# Fitting a minibinder to the loops of an actinomycete glucose-6-phosphate isomerase

This site poses a problem of mixed chemistry. It is largely loop, with aspartates and exposed backbone lying close to prolines, isoleucines and aromatic rings, so a binder must cover nonpolar surface without stranding polar groups. The target is a glucose-6-phosphate isomerase from Actinomycetes, possibly just one domain of it.

Target sequence: MQPVPVVRHLDEVAEITWSDHRGRISFRTGIGDGTVPSADLCSGVARLEPGGWLALHRHAAPEVYQVLSGTGVVTLDGQQHEVGAGSAVYIPGNREHGIRNSGDGPLEFVYVYQTDSITDVDYVWSPAG

The starting minibinder has 63 residues and presents two helices to the site: NNMTPKEQIKMLKKEVKYLREILYEVYAETAEDDPEAKKIRAMLAEKIQQDVIRIFQLMGKLQ

Backbone model:
């Protein structure tokens, strides 16, 4: 089946919220949540409130974060990097990564990763997260 | 009621994949503004969305 071009707006997309060992984070996957045709790429926007985080993990799909607003610390292969509005983060496949909000306001970033659907990702969470 | 969370996730991922294939066919074979196709797309999208949310809930129980 051939994918078709699509435009979606975030308020049309279900929010998923985690508040457990995976972190304290919410996100909306505008492309690749399975509710419209797409392939090859998933894209969405994540939001971390102050004190929020996404725990250390890895997956086969390479990923990019594009920070839209706020300040944070991204961990890549055990090394910490400060990020803020305009930062781009490249995460090769199967590299351990996580991100935390280090500021007083929300941290928002676009994520894009190479897979057909958000449910096709096999997450490997790091111990003692 | 005997399924583990891992087994439930596997079953739901299979169902999502199947429903996505049907949804893609409906998009490919129907006009964007066809009112009956819009209803079918919405029904499929709602079920997929419910399954995706449930998958992520169950994944949280795995540790």

Nothing here is measured in a laboratory; all structures and effects are computed. Each variant is made from the baseline, the best design so far, and compared with it. Residues belong to the binder unless assigned to the target.

## Serine in place of Lys13, lysine in place of Tyr27

Per the model, this pair probably lowers affinity sharply. In the baseline's first helix, Lys13 forms a salt bridge with target Asp122 and a hydrogen bond to target Thr119's backbone, while Tyr27 rests on target Pro37. The variant has no reliable pose, and either substitution could be responsible.

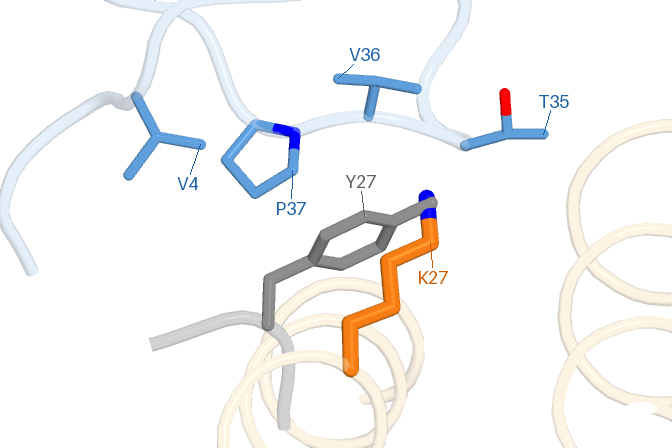
Lysine in place of Tyr27 near target Val36 and Pro37, with the old side chain gray, the new orange and target residues blue. Only one of the repeated predictions is pictured each time, with dashes for its possible hydrogen bonds; a bond that most other predictions lack is treated as absent in the text.

## Alanine in place of Val16, methionine in place of Val52

The predicted effect on binding is favorable, and both substitutions are kept. Position 16 only grazes target Thr119, before and after. On the second helix, Met52 retains valine's contact with that threonine and reaches target Ile16, plausibly through its longer, flexible nonpolar chain. Lys13's hydrogen bond also shifts to target Val121's backbone. Neither substitution can be credited alone.

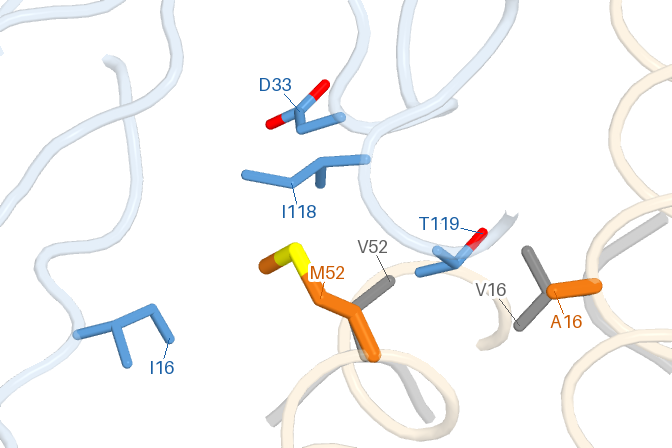
Methionine in place of Val52 and alanine in place of Val16, with target Ile16 and Thr119.

## Asparagine in place of Ala16, glutamate in place of Tyr24

Together these are expected to make the design bind better, and both join the baseline. Asn16 packs against target Thr119 and hydrogen-bonds to it, which alanine's methyl cannot do. Glu24 keeps tyrosine's contacts with target Met1 and Pro37 but loses target Pro3. Leu23 gains target Pro37, and Met52 gains target Asp33. The new hydrogen bond is a plausible, unisolated cause.

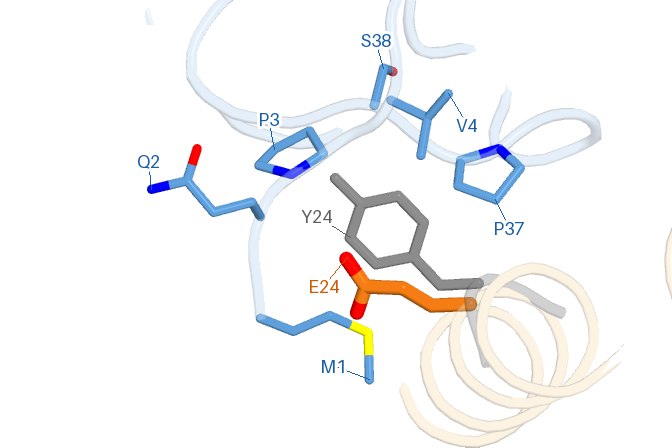
Glutamate in place of Tyr24, with target Met1, Pro3 and Pro37.

## Lysine in place of Arg20, lysine in place of Met52

Relative to the baseline, this is a far poorer predicted binder, with no dependable pose. Arg20 normally pairs with target Asp120 and lies against target Gly34 and Ser117. Lysine keeps the charge but lacks the flat guanidinium group, while Lys52 brings charge to a partly nonpolar spot by target Ile118. Either could hurt.

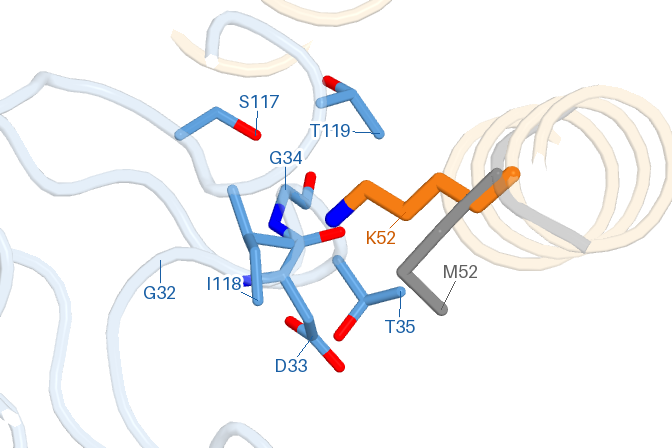
Lysine in place of Met52, laid onto the baseline pose near target Asp33, Ile118 and Thr119.

## Leucine in place of Phe56, isoleucine in place of Gln63

The model suggests this pair lowers affinity. Leu56 still meets target Ile16 and Trp18 but trades target Ile118 for target Phe27. Position 63, at the tail, touches target His21 either way. An aromatic ring may fill the hydrophobic patch better, though the tail substitution clouds that inference.

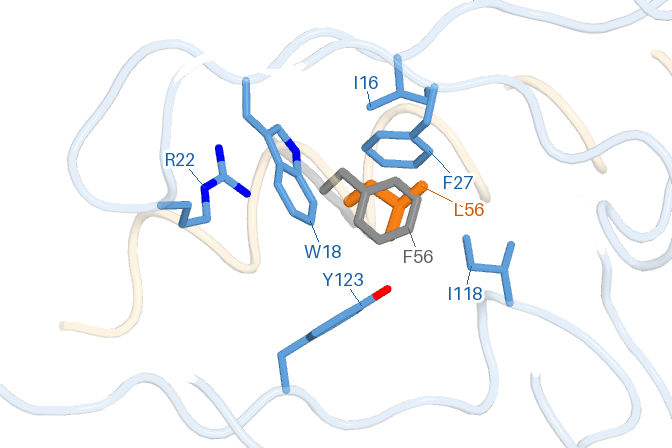
Leucine in place of Phe56, with target Ile16, Trp18, Phe27 and Ile118.

## Tyrosine in place of Lys13, arginine in place of Leu23

The computed effect is strongly unfavorable, and no trustworthy pose emerges. Tyrosine cannot supply Lys13's salt bridge, and arginine puts a charge where leucine covers target Thr35 and Pro37. Their costs cannot be separated.

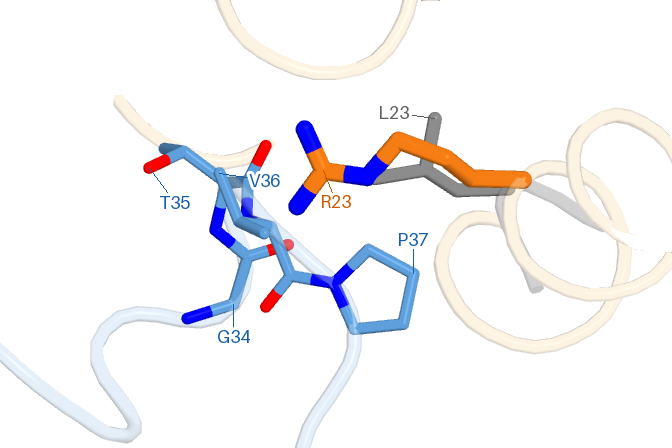
Arginine in place of Leu23, laid onto the baseline pose near target Thr35 and Pro37.

## Alanine in place of Glu25

With this substitution the design is predicted to bind about as before, so the baseline stands. Both side chains merely brush target Met1, suggesting the carboxylate contributes little.

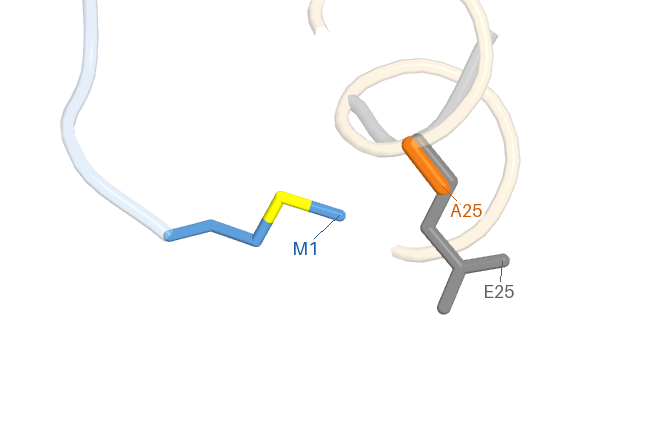
Alanine in place of Glu25, beside target Met1.

## Methionine in place of Ile55

This variant is a roughly equivalent binder in the model and is not adopted. Both nonpolar side chains lean on target Thr119. Gly60 gains a backbone hydrogen bond to target His21 while Met59 leaves target Tyr123, changes that may offset each other.

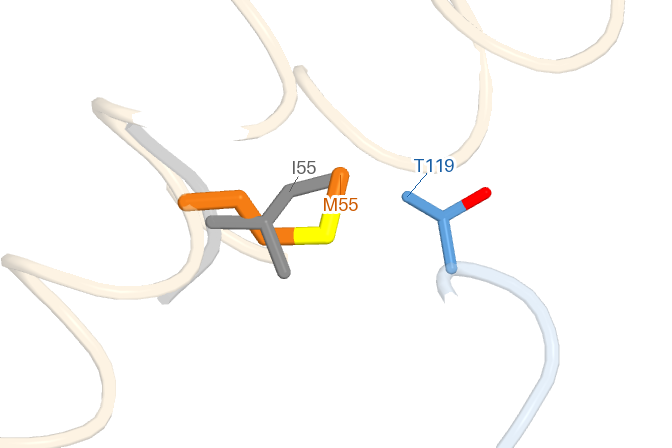
Methionine in place of Ile55, beside target Thr119.

## Tyrosine in place of Arg20

Per the model, tyrosine here probably cuts affinity severely. It keeps target Gly34, reaches target Pro37 and hydrogen-bonds to target Ser38's backbone, but the salt bridge to target Asp120 disappears. Asn16 also loses target Thr119, and Lys13 its backbone hydrogen bond. Arginine appears to hold this whole polar network in position.

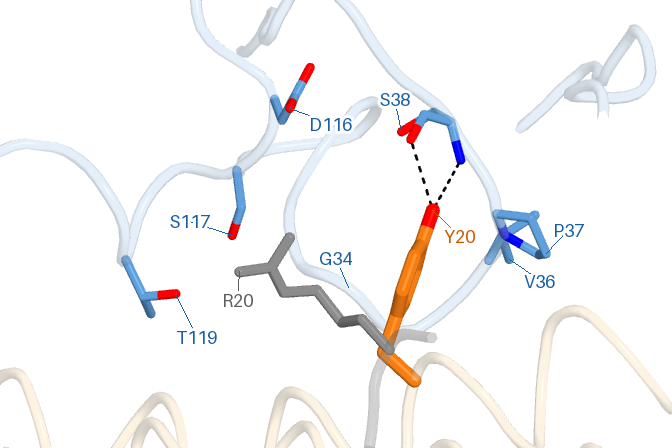
Tyrosine in place of Arg20, with target Gly34, Pro37, Ser38 and Ser117.

## Tyrosine in place of Ala45

The prediction is strongly unfavorable, with no credible pose. Ala45, on the second helix, sits against target Thr35, where a ring probably has no room.

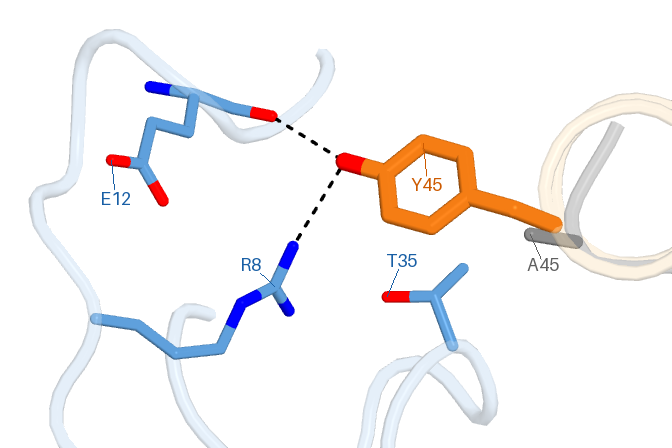
Tyrosine in place of Ala45, with target Arg8, Glu12 and Thr35.

## Tyrosine in place of Glu24, isoleucine in place of Asp51

This pair is expected to make the design bind no differently and is set aside. Tyr24 touches target Met1 and Pro37 as glutamate does, Leu23 loses that proline, and position 51 makes no lasting contact either way. The tie hints that Asn16 supplied the earlier gain.

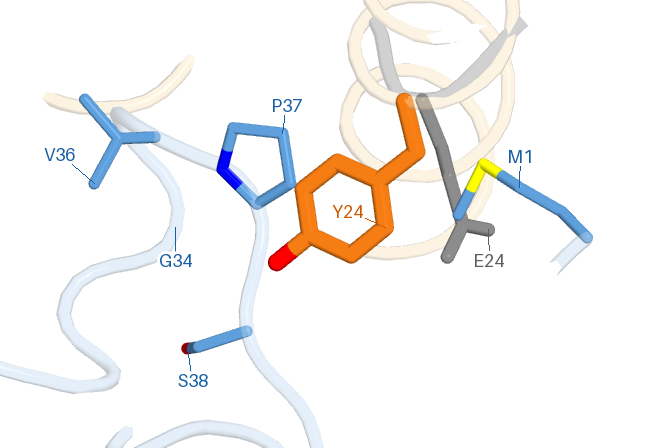
Tyrosine in place of Glu24, with target Met1 and Pro37.

## Leucine in place of Glu24, arginine in place of Ala28

The result is a predicted binder about equal to the baseline, which stays. Leu24 adds target Pro3 to the existing contacts. Arg28 remains against target Met1 and hydrogen-bonds to target Gln2's backbone. These extra contacts do not explain the tie.

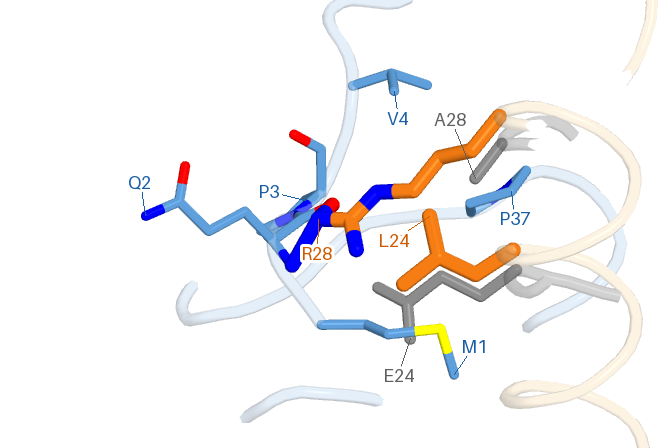
Leucine in place of Glu24 and arginine in place of Ala28, with target Met1, Gln2, Pro3 and Pro37.

## Leucine in place of Glu24

In the model, leucine alone probably boosts affinity, and it enters the baseline. It gathers target Met1, Pro3 and Pro37, a nonpolar cluster that should suit leucine better than a carboxylate. By comparison, Arg28 seems to have cancelled this benefit despite its hydrogen bond.

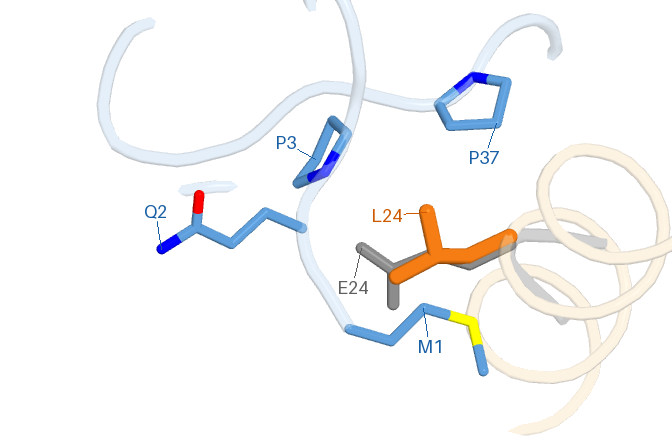
Leucine in place of Glu24, with target Met1, Pro3 and Pro37.

## Arginine in place of Glu21, tyrosine in place of Leu24

The modelled effect on binding is unfavorable. Arg21 just skims target Met1, where glutamate has no steady contact. Tyr24 gives up target Pro3, and Leu23 loses target Pro37. Leucine may fit this cluster better than a ring, although Arg21 could share the cost.

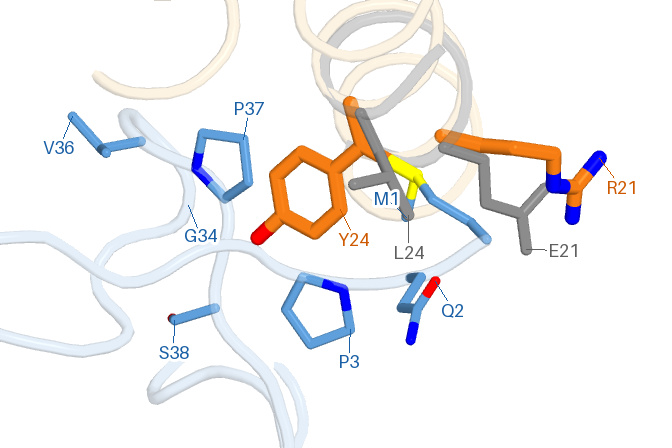
Tyrosine in place of Leu24 and arginine in place of Glu21, with target Met1, Pro3 and Pro37.

## Leucine in place of Ala45, isoleucine in place of Leu62

These are predicted to make the design bind much worse. Leu45 still touches target Thr35, but Leu23 loses that threonine and Leu24 loses target Pro3. Ile62 drops the tail's backbone hydrogen bond to target His21. Crowding at 45 would agree with the tyrosine result, though it is not isolated here.

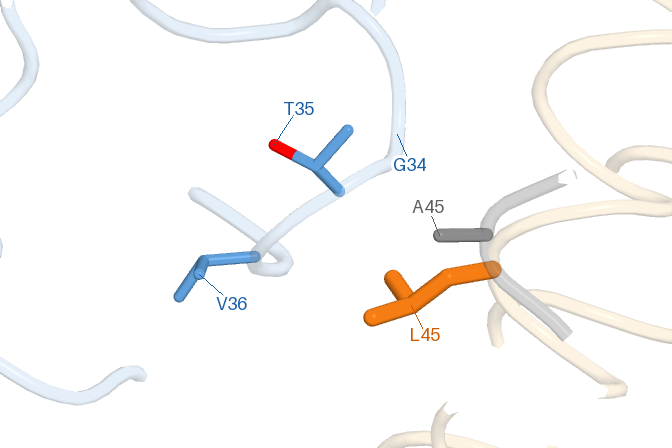
Leucine in place of Ala45, with target Gly34, Thr35 and Val36.

## Threonine in place of Lys13, isoleucine in place of Gln49

Against the baseline, this is a far weaker predicted binder, and its pose is uncertain. Threonine cannot form the salt bridge to target Asp122, and isoleucine places a branched chain where Gln49 meets target Ala14. Either may matter.

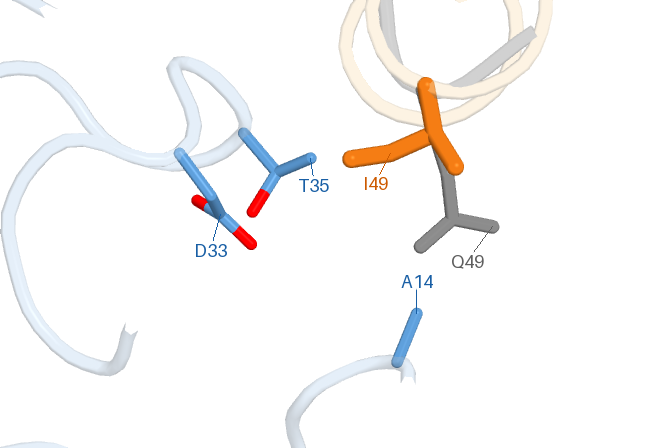
Isoleucine in place of Gln49, laid onto the baseline pose near target Ala14, Asp33 and Thr35.

## Tyrosine in place of Lys13, asparagine in place of Met59

Per the model, this pair probably lowers affinity greatly. Tyr13 packs against and hydrogen-bonds to target Asp120, abandoning target Val121 and Asp122. Asn59 leaves target Tyr123, and Ile55 and Phe56 each lose a contact. Every variant lacking Lys13 fares far worse, which implicates its charge and reach, but each carries a second substitution.

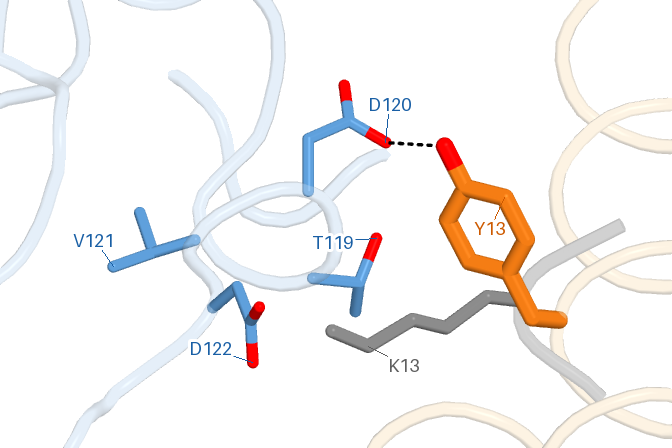
Tyrosine in place of Lys13, with target Asp120, Val121 and Asp122.

## Valine in place of Leu23

The predicted effect is strongly unfavorable. Valine keeps target Pro37 but exchanges target Thr35 for target Val36, and Leu24 loses target Pro3. Shorter and branched near the backbone, valine may seat the helix poorly against this loop.

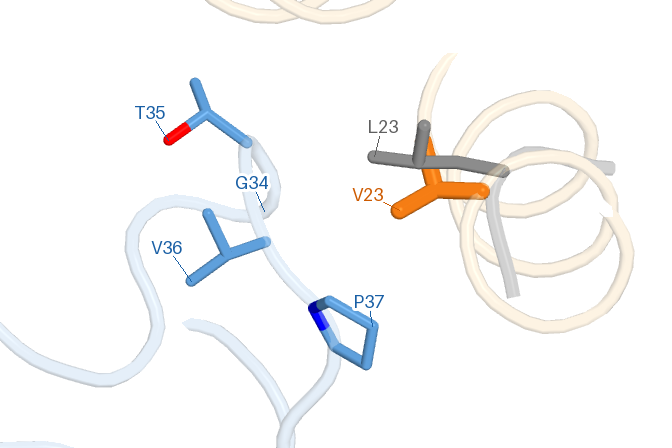
Valine in place of Leu23, with target Thr35, Val36 and Pro37.

## Alanine in place of Leu23, phenylalanine in place of Glu25

This pair is expected to make the design bind worse. Ala23 loses target Thr35 and scarcely reaches target Pro37, while Phe25 lies on target Met1 as glutamate does. The drop is smaller than with valine, so size alone seems insufficient: alanine's helix preference or Phe25 may soften the loss.

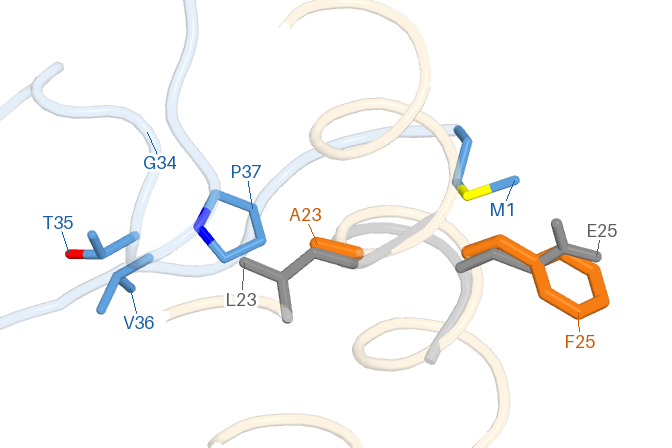
Alanine in place of Leu23 and phenylalanine in place of Glu25, with target Met1, Thr35 and Pro37.

## Asparagine in place of Val16, leucine in place of Tyr24, methionine in place of Val52

The best design carries these three substitutions. It is predicted to bind far better than the start, with a confidently modelled interface.

Final sequence: NNMTPKEQIKMLKKENKYLREILLEVYAETAEDDPEAKKIRAMLAEKIQQDMIRIFQLMGKLQ

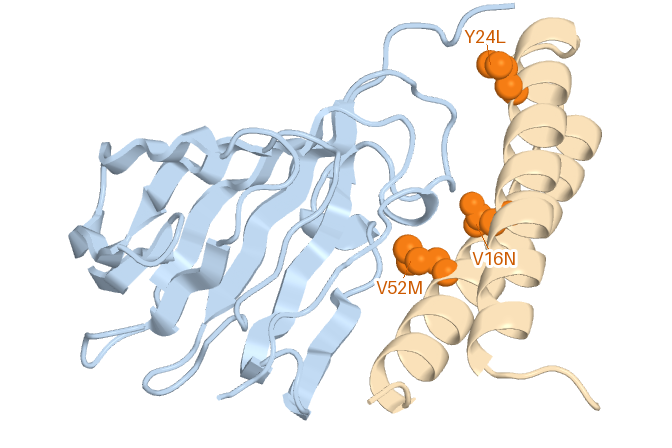
The final complex, with the target pale blue, the binder pale orange and the changed side chains as orange spheres.

For this target, the predictions favor a first helix with Lys13 and Arg20 facing target Asp122 and Asp120, and a small hydrogen-bonding side chain, Asn16, at target Thr119. Further along, they favor leucines at 23 and 24 over target Thr35, Pro37, Met1 and Pro3. On the second helix they favor a small residue at 45, methionine at 52 and an aromatic at 56 against target Ile16, Trp18, Phe27 and Ile118. Support is most direct at 20, 23, 24 and 45, where single substitutions change the outcome.

Positions 25 and 55 tolerate the single substitutions tried. The predictions argue against giving up either salt bridge, shortening Leu23 or enlarging Ala45, and new hydrogen bonds elsewhere do not appear to make up for a lost ion pair.